# Fitting a nanobody to a DUF1858 protein, one side chain at a time

The chemical problem at this site was that greasy and charged groups lay side by side. The target, a DUF1858 domain-containing protein from a Nitrospirota bacterium, presented a mostly helical surface with leucines and a phenylalanine among acidic and basic residues. A binder had to cover the hydrocarbon without burying charges that would then lack a partner.

Target sequence: MLKKMKKEDINPDTKISALLQEHPELMDFFLSLGLCGCEYGHDPSLGWPLWRAAKEKNLQVKELIEEIKKRLP

Starting nanobody (VHH): QVQLQESGGGLVQAGGSLRLSCAASGNPDDLSLMGWYRQAPGKEREFVAAILWRGSAAYADSVKGRFTISRDNAKNTVYLQMNSLKPEDTAVYYCASGARKYWGQGTQVTVSS

Predicted complex (target, then binder):
């Protein structure tokens, strides 16, 4: 691809599906938070921005983003 | 490498409480996200709760308001306080870290009616 999401580009509006498209290794991370149960069917969280995922799981979006960035090159 | 050791399971009456512990050691990069899963007989393993290093915690809908996950970072230990237990909470409970990369051997929780 000519364009790749860098970890500096990740923000609260970034969609989980966009992250997983570029970095499929994050699937287990999201599953570990009870998100993206897509292995067993459609899960609406795939279409959510990170702020929505954080809100729904009672997580701090800033901490969620920090954890994502730790797992990227 | 990460090692996880669960403890605190047992038999309890419905309405009762148990506190599970998970002592962890190993690569700190793999200890920032820790969680609990459970597997009942004849069912698939399911997410229960997770906690991030700074204490943000997520829960399955079925346990919200009854279970509390917490951590003591000085001891590298994660806890699951289980209140208002129901027979459907009966399962083997597993501690996990490293985004489901490492697993403990499990501790049995049995809730009698």
């Amino acid at each position: 691809m000519l364009k790749k999401m860098k970890k500096e580009d990740i923000n609260p509006d970034t969609k989980i599906s966009a992250l997983l498209q570029e970095h499929p290794e994050l699937m287990d991370f999201f599953l570990s938070l009870g998100l993206c149960g897509c292995e067993y069917g459609h899960d609406p969280s795939l279409g959510w921005p990170l702020w929505r995922a954080a809100k729904e799981k009672n997580l701090q979006v800033k901490e969620l983003i920090e954890e994502i960035k730790k797992r990227l090159p | 490498q990460v090692q996880l050791q669960e403890s605190g399971g047992g038999l309890v009456q419905a309405g009762g409480s148990l506190r599970l512990s998970c002592a962890a050691s190993g690569n700190p990069d793999d200890l920032s996200l820790m969680g609990w899963y459970r597997q009942a007989p004849g069912k698939e393993r399911e997410f229960v709760a997770a906690i991030l290093w700074r204490g943000s915690a997520a829960y399955a809908d079925s346990v919200k308001g009854r279970f509390t996950i917490s951590r003591d970072n000085a001891k590298n230990t994660v806890y699951l306080q289980m209140n208002s237990l129901k027979p459907e909470d009966t399962a083997v409970y597993y501690c996990a870290s490293g985004a489901r990369k490492y697993w403990g051997q499990g501790t049995q929780v049995t809730v009698s009616s």

Every structure and binding change here came from a computational model, and none was measured. Numbering runs sequentially along each chain rather than following an antibody scheme.

In the starting model, the binder's CDR2 lay along the target's Leu59, Glu63 and Glu67, while CDR3 and the framework met the target's stretch from Asp28 to Gly34. CDR1 reached toward both patches. Each design was built on the best one so far, the incumbent, and compared with it.

## L52W

With L52W, the binder's affinity was predicted to fall sharply. Leu52, in CDR2, had rested against the target's Glu63 and Glu67, whose side chains offer methylene groups as well as charge. The tryptophan design had no reliable pose, so its contacts were unknown, though an indole may simply have fitted that space poorly.

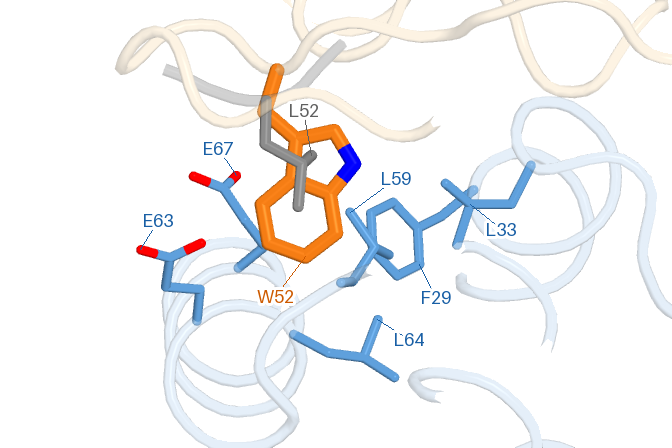
L52W near target Leu59, Glu63 and Glu67, with the old side chain gray, the new one orange and target residues blue. Here and below, any dashes link polar atoms that lie close in one sampled model; the description keeps to bonds found in a majority of the models.

## L52R

When L52R went into the binder, predicted affinity dropped steeply. Arginine beside the target's Glu63 and Glu67 looks attractive on paper, but the model could not place this design with confidence. My inference is that leucine's shape mattered more than a possible salt bridge.

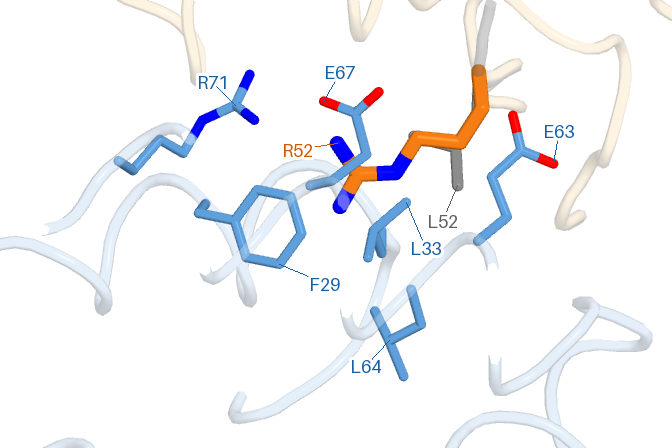
L52R laid onto the earlier design's pose, near target Glu63, Leu64 and Glu67.

## S56D

The S56D design appeared in the model to bind far less strongly than the incumbent. Ser56, in CDR2, had touched the target's Leu59 and hydrogen-bonded to Glu63 and the Gln60 backbone. No dependable pose emerged for aspartate, which normally cannot donate a side-chain hydrogen bond and would probably repel Glu63.

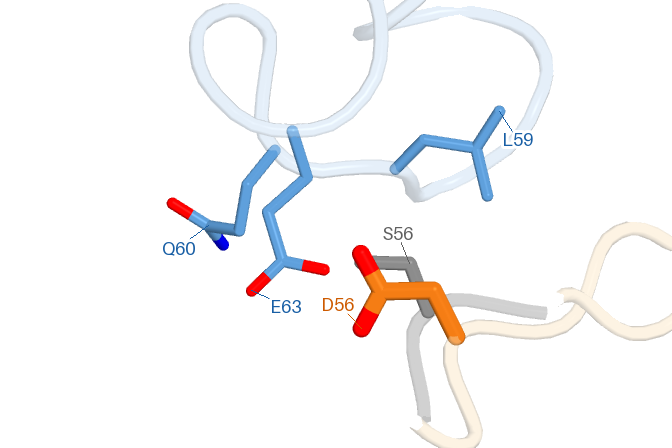
S56D beside target Leu59, Gln60 and Glu63.

## L33S

Once L33S was introduced, the binder was predicted to hold the target more tightly. The binder's Leu33, in CDR1, had packed against the target's Phe29 and Ser32. Serine only grazed those residues and the target's Leu33, Glu67 and Arg71.

Contacts shifted elsewhere too. The binder's Ser32 gained a hydrogen bond to target Lys70, Leu52 reached target Leu59, and the Trp53 backbone bonded to target Glu67. Meanwhile, the Arg54 backbone and Ser56 side chain lost bonds to target Glu63, and Arg100 lost its salt bridge to target Asp28. The smaller residue perhaps let the loops settle differently. L33S became the incumbent.

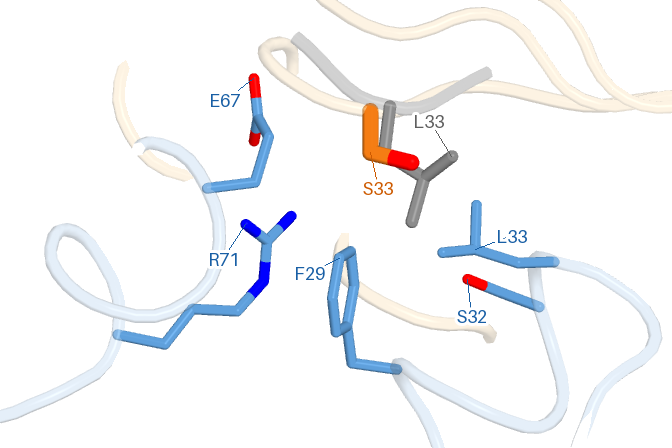
L33S among target Phe29, Ser32, Leu33, Glu67 and Arg71.

## R100E

Adding R100E was expected to lower affinity a great deal. In the incumbent, Arg100 of CDR3 lay against the target's Leu31 and Ser32 and formed a salt bridge with its Glu39. The glutamate design gave no trustworthy pose. A negative charge near the target's Glu39 and Asp28 was a plausible cause.

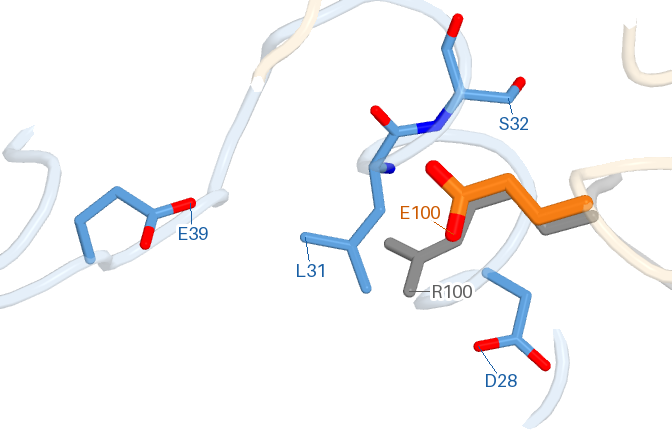
R100E near target Asp28, Leu31, Ser32 and Glu39.

## L52R, with Ser33 present

When L52R was put into this background, computed affinity fell heavily. Leu52 now touched the target's Leu59 as well as Glu63 and Glu67, and arginine again left the pose unresolved. A long, charged side chain seemed a poor substitute for this compact nonpolar contact.

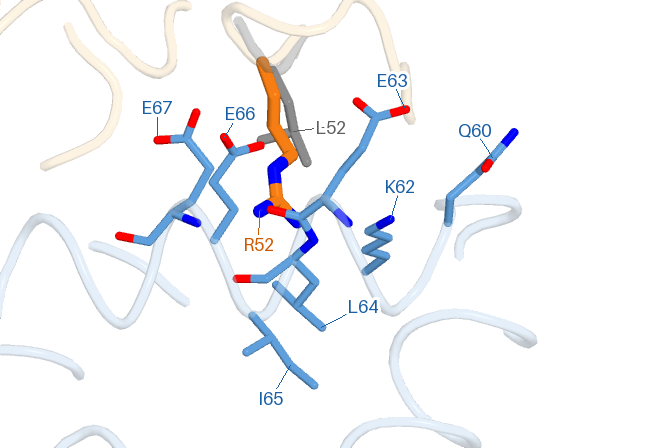
L52R laid onto the earlier design's pose, near target Glu63, Glu66 and Glu67.

## L52F

The L52F design seemed, by prediction, to bind much more weakly than the incumbent. Phenylalanine kept leucine's partners and also reached the target's Phe29, Leu33 and Leu64. However, the binder's Ser32 lost its bond to target Lys70, the Trp53 backbone lost its bond to target Glu67, and Arg54 stopped packing on target Glu66. The ring apparently won extra hydrophobic contact by displacing its neighbors.

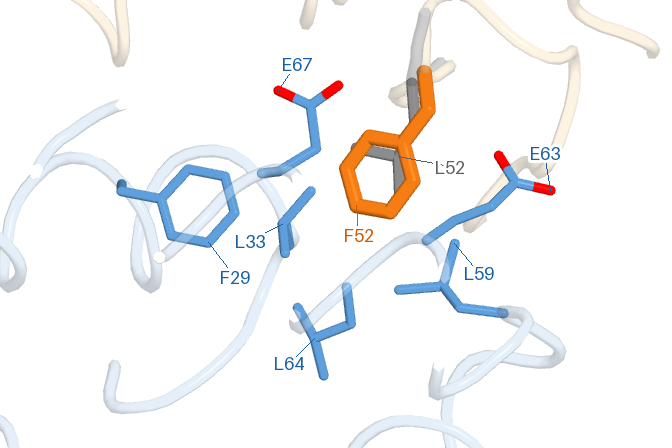
L52F among target Phe29, Leu33, Leu59, Glu63, Leu64 and Glu67.

## S56D, with Ser33 present

With S56D in place, modelled binding was far looser. In this incumbent, Ser56 packed against the target's Leu59 and Glu63, bonded to the Gln60 backbone, and used its own backbone to bond to Glu63. Aspartate again yielded no credible pose, consistent with a poor match between a carboxylate and a site suited to a small donor.

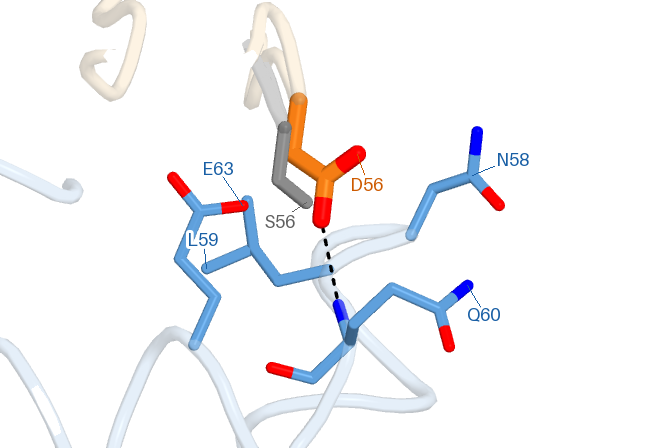
S56D near target Asn58, Leu59, Gln60 and Glu63.

## S56A

For a binder carrying S56A, the model forecast a large loss of affinity. Alanine removed the hydroxyl that had bonded to the target's Gln60 backbone, and the pose became uncertain. Since this change added neither charge nor bulk, it suggested that the hydroxyl itself was useful.

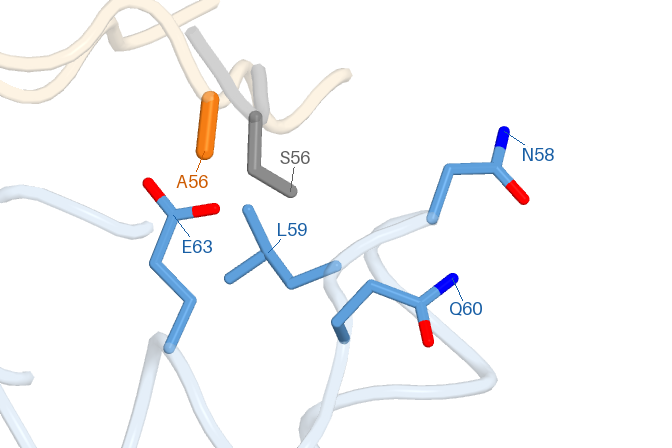
S56A near target Asn58, Leu59, Gln60 and Glu63.

## W53Y

When W53Y was put into CDR2, predicted affinity rose. Both tryptophan and tyrosine hydrogen-bonded to the target's Glu67 through their backbone, so the contacts did not explain the gain. A smaller, more polar ring may have suited this charged surface. The change was carried forward, giving L33S/W53Y.

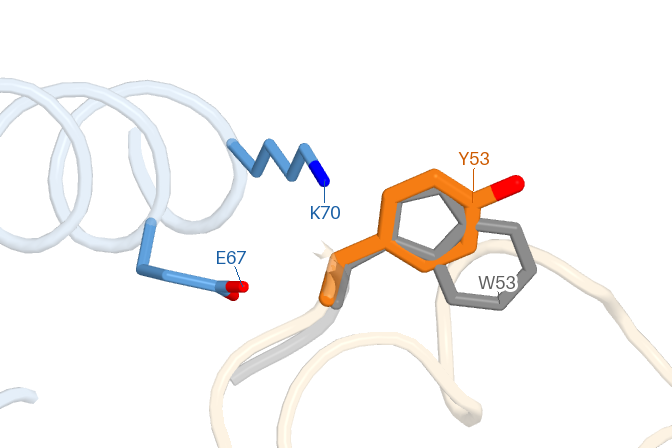
W53Y beside target Glu67 and Lys70.

## S32Y

The S32Y design looked far weaker than the incumbent in the predictions. The binder's Ser32, in CDR1, had hydrogen-bonded to the target's Glu67 and Lys70, as a hydroxyl can both donate and accept. Tyrosine merely leaned on Lys70, probably because its hydroxyl sat too far out. A new bond from the binder's Ser33 backbone to target Glu67 did not make up the difference.

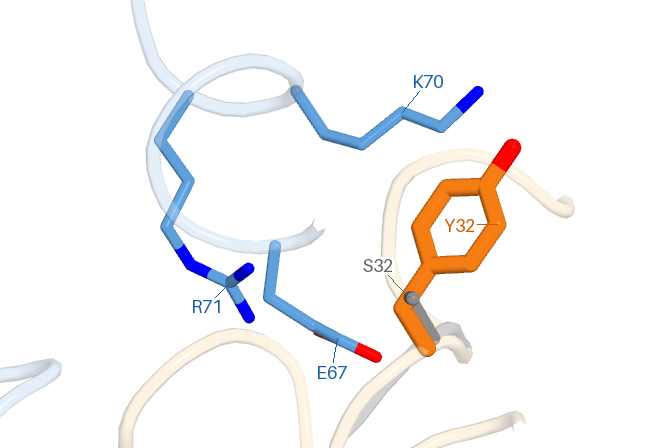
S32Y near target Glu67, Lys70 and Arg71.

## L52I

Once L52I was made, the binder was computed to grip much more loosely. Leucine's packing against the target's Leu59, Glu63 and Glu67 gave way to an undetermined pose. Isoleucine has the same size and similar greasiness but branches closer to the backbone, which pointed to a requirement for shape.

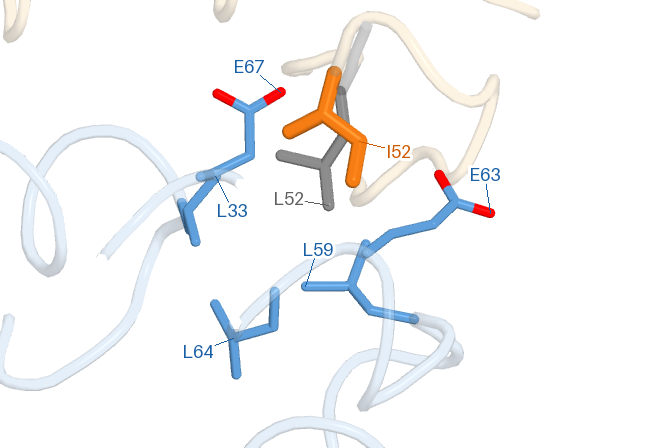
L52I laid onto the earlier design's pose, near target Leu59, Glu63 and Glu67.

## A99L

A binder with A99L was predicted to lose much of its affinity. Ala99, in CDR3, had tucked against the target's Asp28 and Phe29. Leucine lost both and touched the target's Arg71 instead, suggesting that the original spot had room for little more than a methyl group.

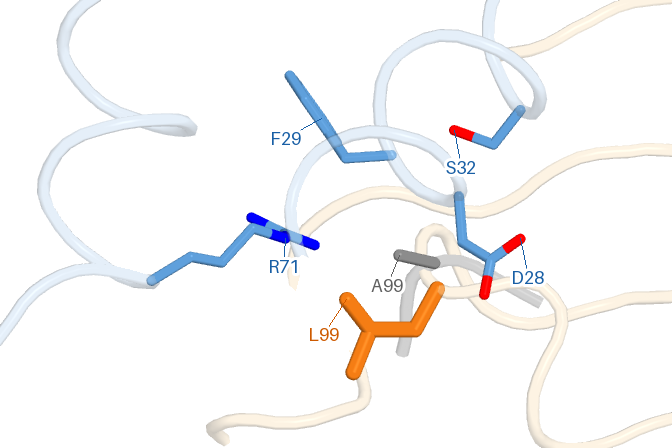
A99L near target Asp28, Phe29, Ser32 and Arg71.

## R100L

When R100L went in, modelled affinity increased. By this stage Arg100 showed no salt bridge and only packed against the target's Leu31 and Ser32. Leucine kept that packing, while framework Tyr37 gained contact with the target's Ser32 and a hydrogen bond to its backbone. Leucine plausibly covered the same surface without the cost of partly burying an unpaired charge. The incumbent became L33S/W53Y/R100L.

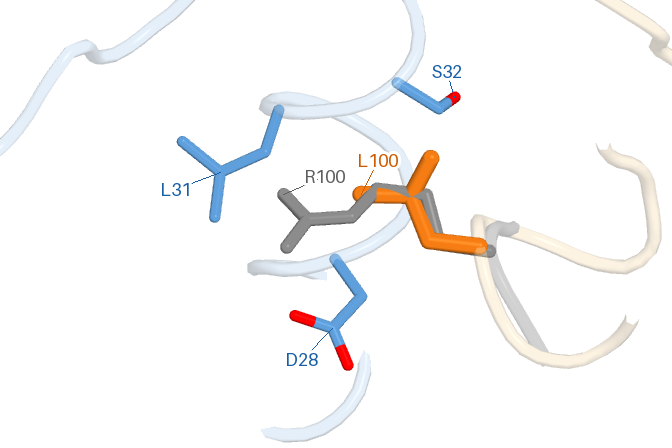
R100L beside target Asp28, Leu31 and Ser32.

## L52I, with Leu100 present

On this background, the L52I design appeared to have far lower predicted affinity than the incumbent. Leu52 had still rested on the target's Leu59, Glu63 and Glu67, and isoleucine again gave no convincing pose. The change in CDR3 had evidently not relaxed the preference here.

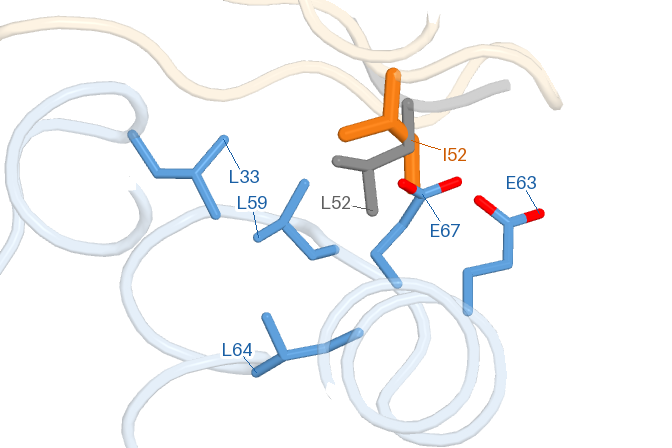
L52I near target Leu33, Leu59, Glu63, Leu64 and Glu67.

## G55Y

Once G55Y was introduced, predicted binding loosened greatly. Glycine and tyrosine alike only brushed the target's Glu63. The binder's Tyr53 and Arg54 gained backbone bonds to that glutamate, but its Ser32 lost target Lys70, its Ser33 lost a hydrogen bond it had by then formed to target Arg71, and Leu52 left target Leu59. Glycine tolerates backbone angles that other residues resist, so replacing it may have reshaped CDR2.

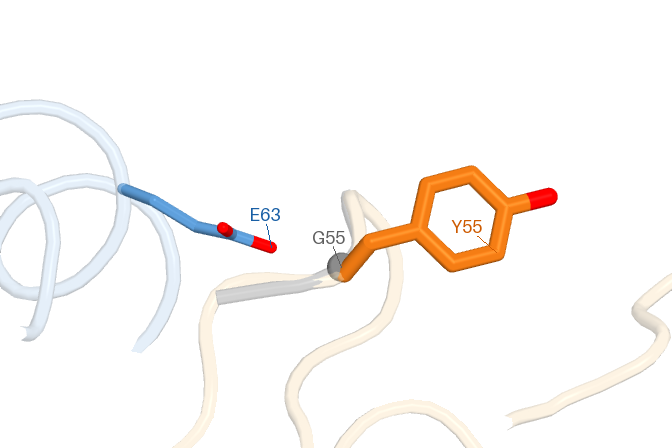
G55Y beside target Glu63.

## S56T

With S56T, the binder's affinity was expected to decline steeply. Threonine still touched the target's Leu59 and hydrogen-bonded to Glu63, but lacked serine's bond to the Gln60 backbone. The binder's Arg54 gained a backbone bond to target Glu63, while Ser33 and Tyr53 lost their bonds to target Arg71 and Glu67, respectively. Having a hydroxyl was apparently insufficient when an extra methyl altered its placement.

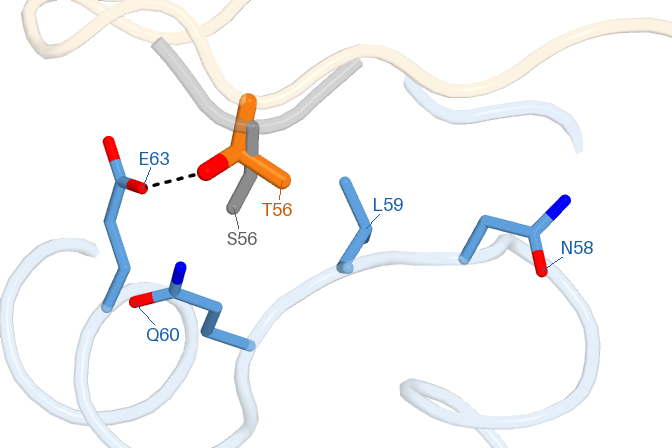
S56T near target Asn58, Leu59, Gln60 and Glu63.

## L33S/W53Y/R100L

The best design overall combined L33S/W53Y/R100L. It had a confidently modelled interface and was predicted to bind far better than the starting nanobody.

Final sequence: QVQLQESGGGLVQAGGSLRLSCAASGNPDDLSSMGWYRQAPGKEREFVAAILYRGSAAYADSVKGRFTISRDNAKNTVYLQMNSLKPEDTAVYYCASGALKYWGQGTQVTVSS

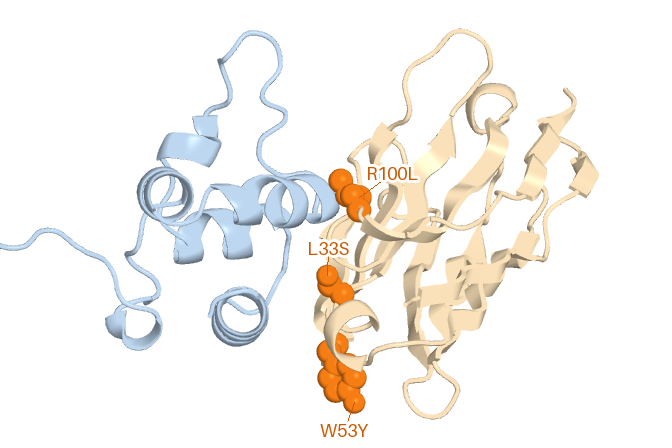
The whole final complex, with the target pale blue, the binder pale orange and the side chains that differ from the start as orange spheres.

## What this target wants from a binder

In CDR1, the predictions favored small hydroxyl side chains: the binder's Ser32 between target Glu67 and Lys70, and its Ser33 beside target Arg71. In CDR2, they favored Leu52 against target Leu59, Glu63 and Glu67, tyrosine over tryptophan at 53, glycine at 55, and Ser56 bonding to the target's Gln60 backbone. In CDR3, they favored little Ala99 against target Asp28 and Phe29, and nonpolar Leu100 against target Leu31 and Ser32.

The binder's Tyr37, Phe47 and Ala50 covered the target's Ser32 to Gly34, its Ala58 met target Lys57 and Leu59, and its Arg54 paired with target Glu66. These positions were never varied, so their preferences remained unknown.

The predictions argued against acidic residues at binder positions 56 and 100, added bulk at 32, 55 and 99, and even conservative swaps at 52 and 56. Overall, they favored modest side chains that fitted closely and preserved the surrounding hydrogen bonds.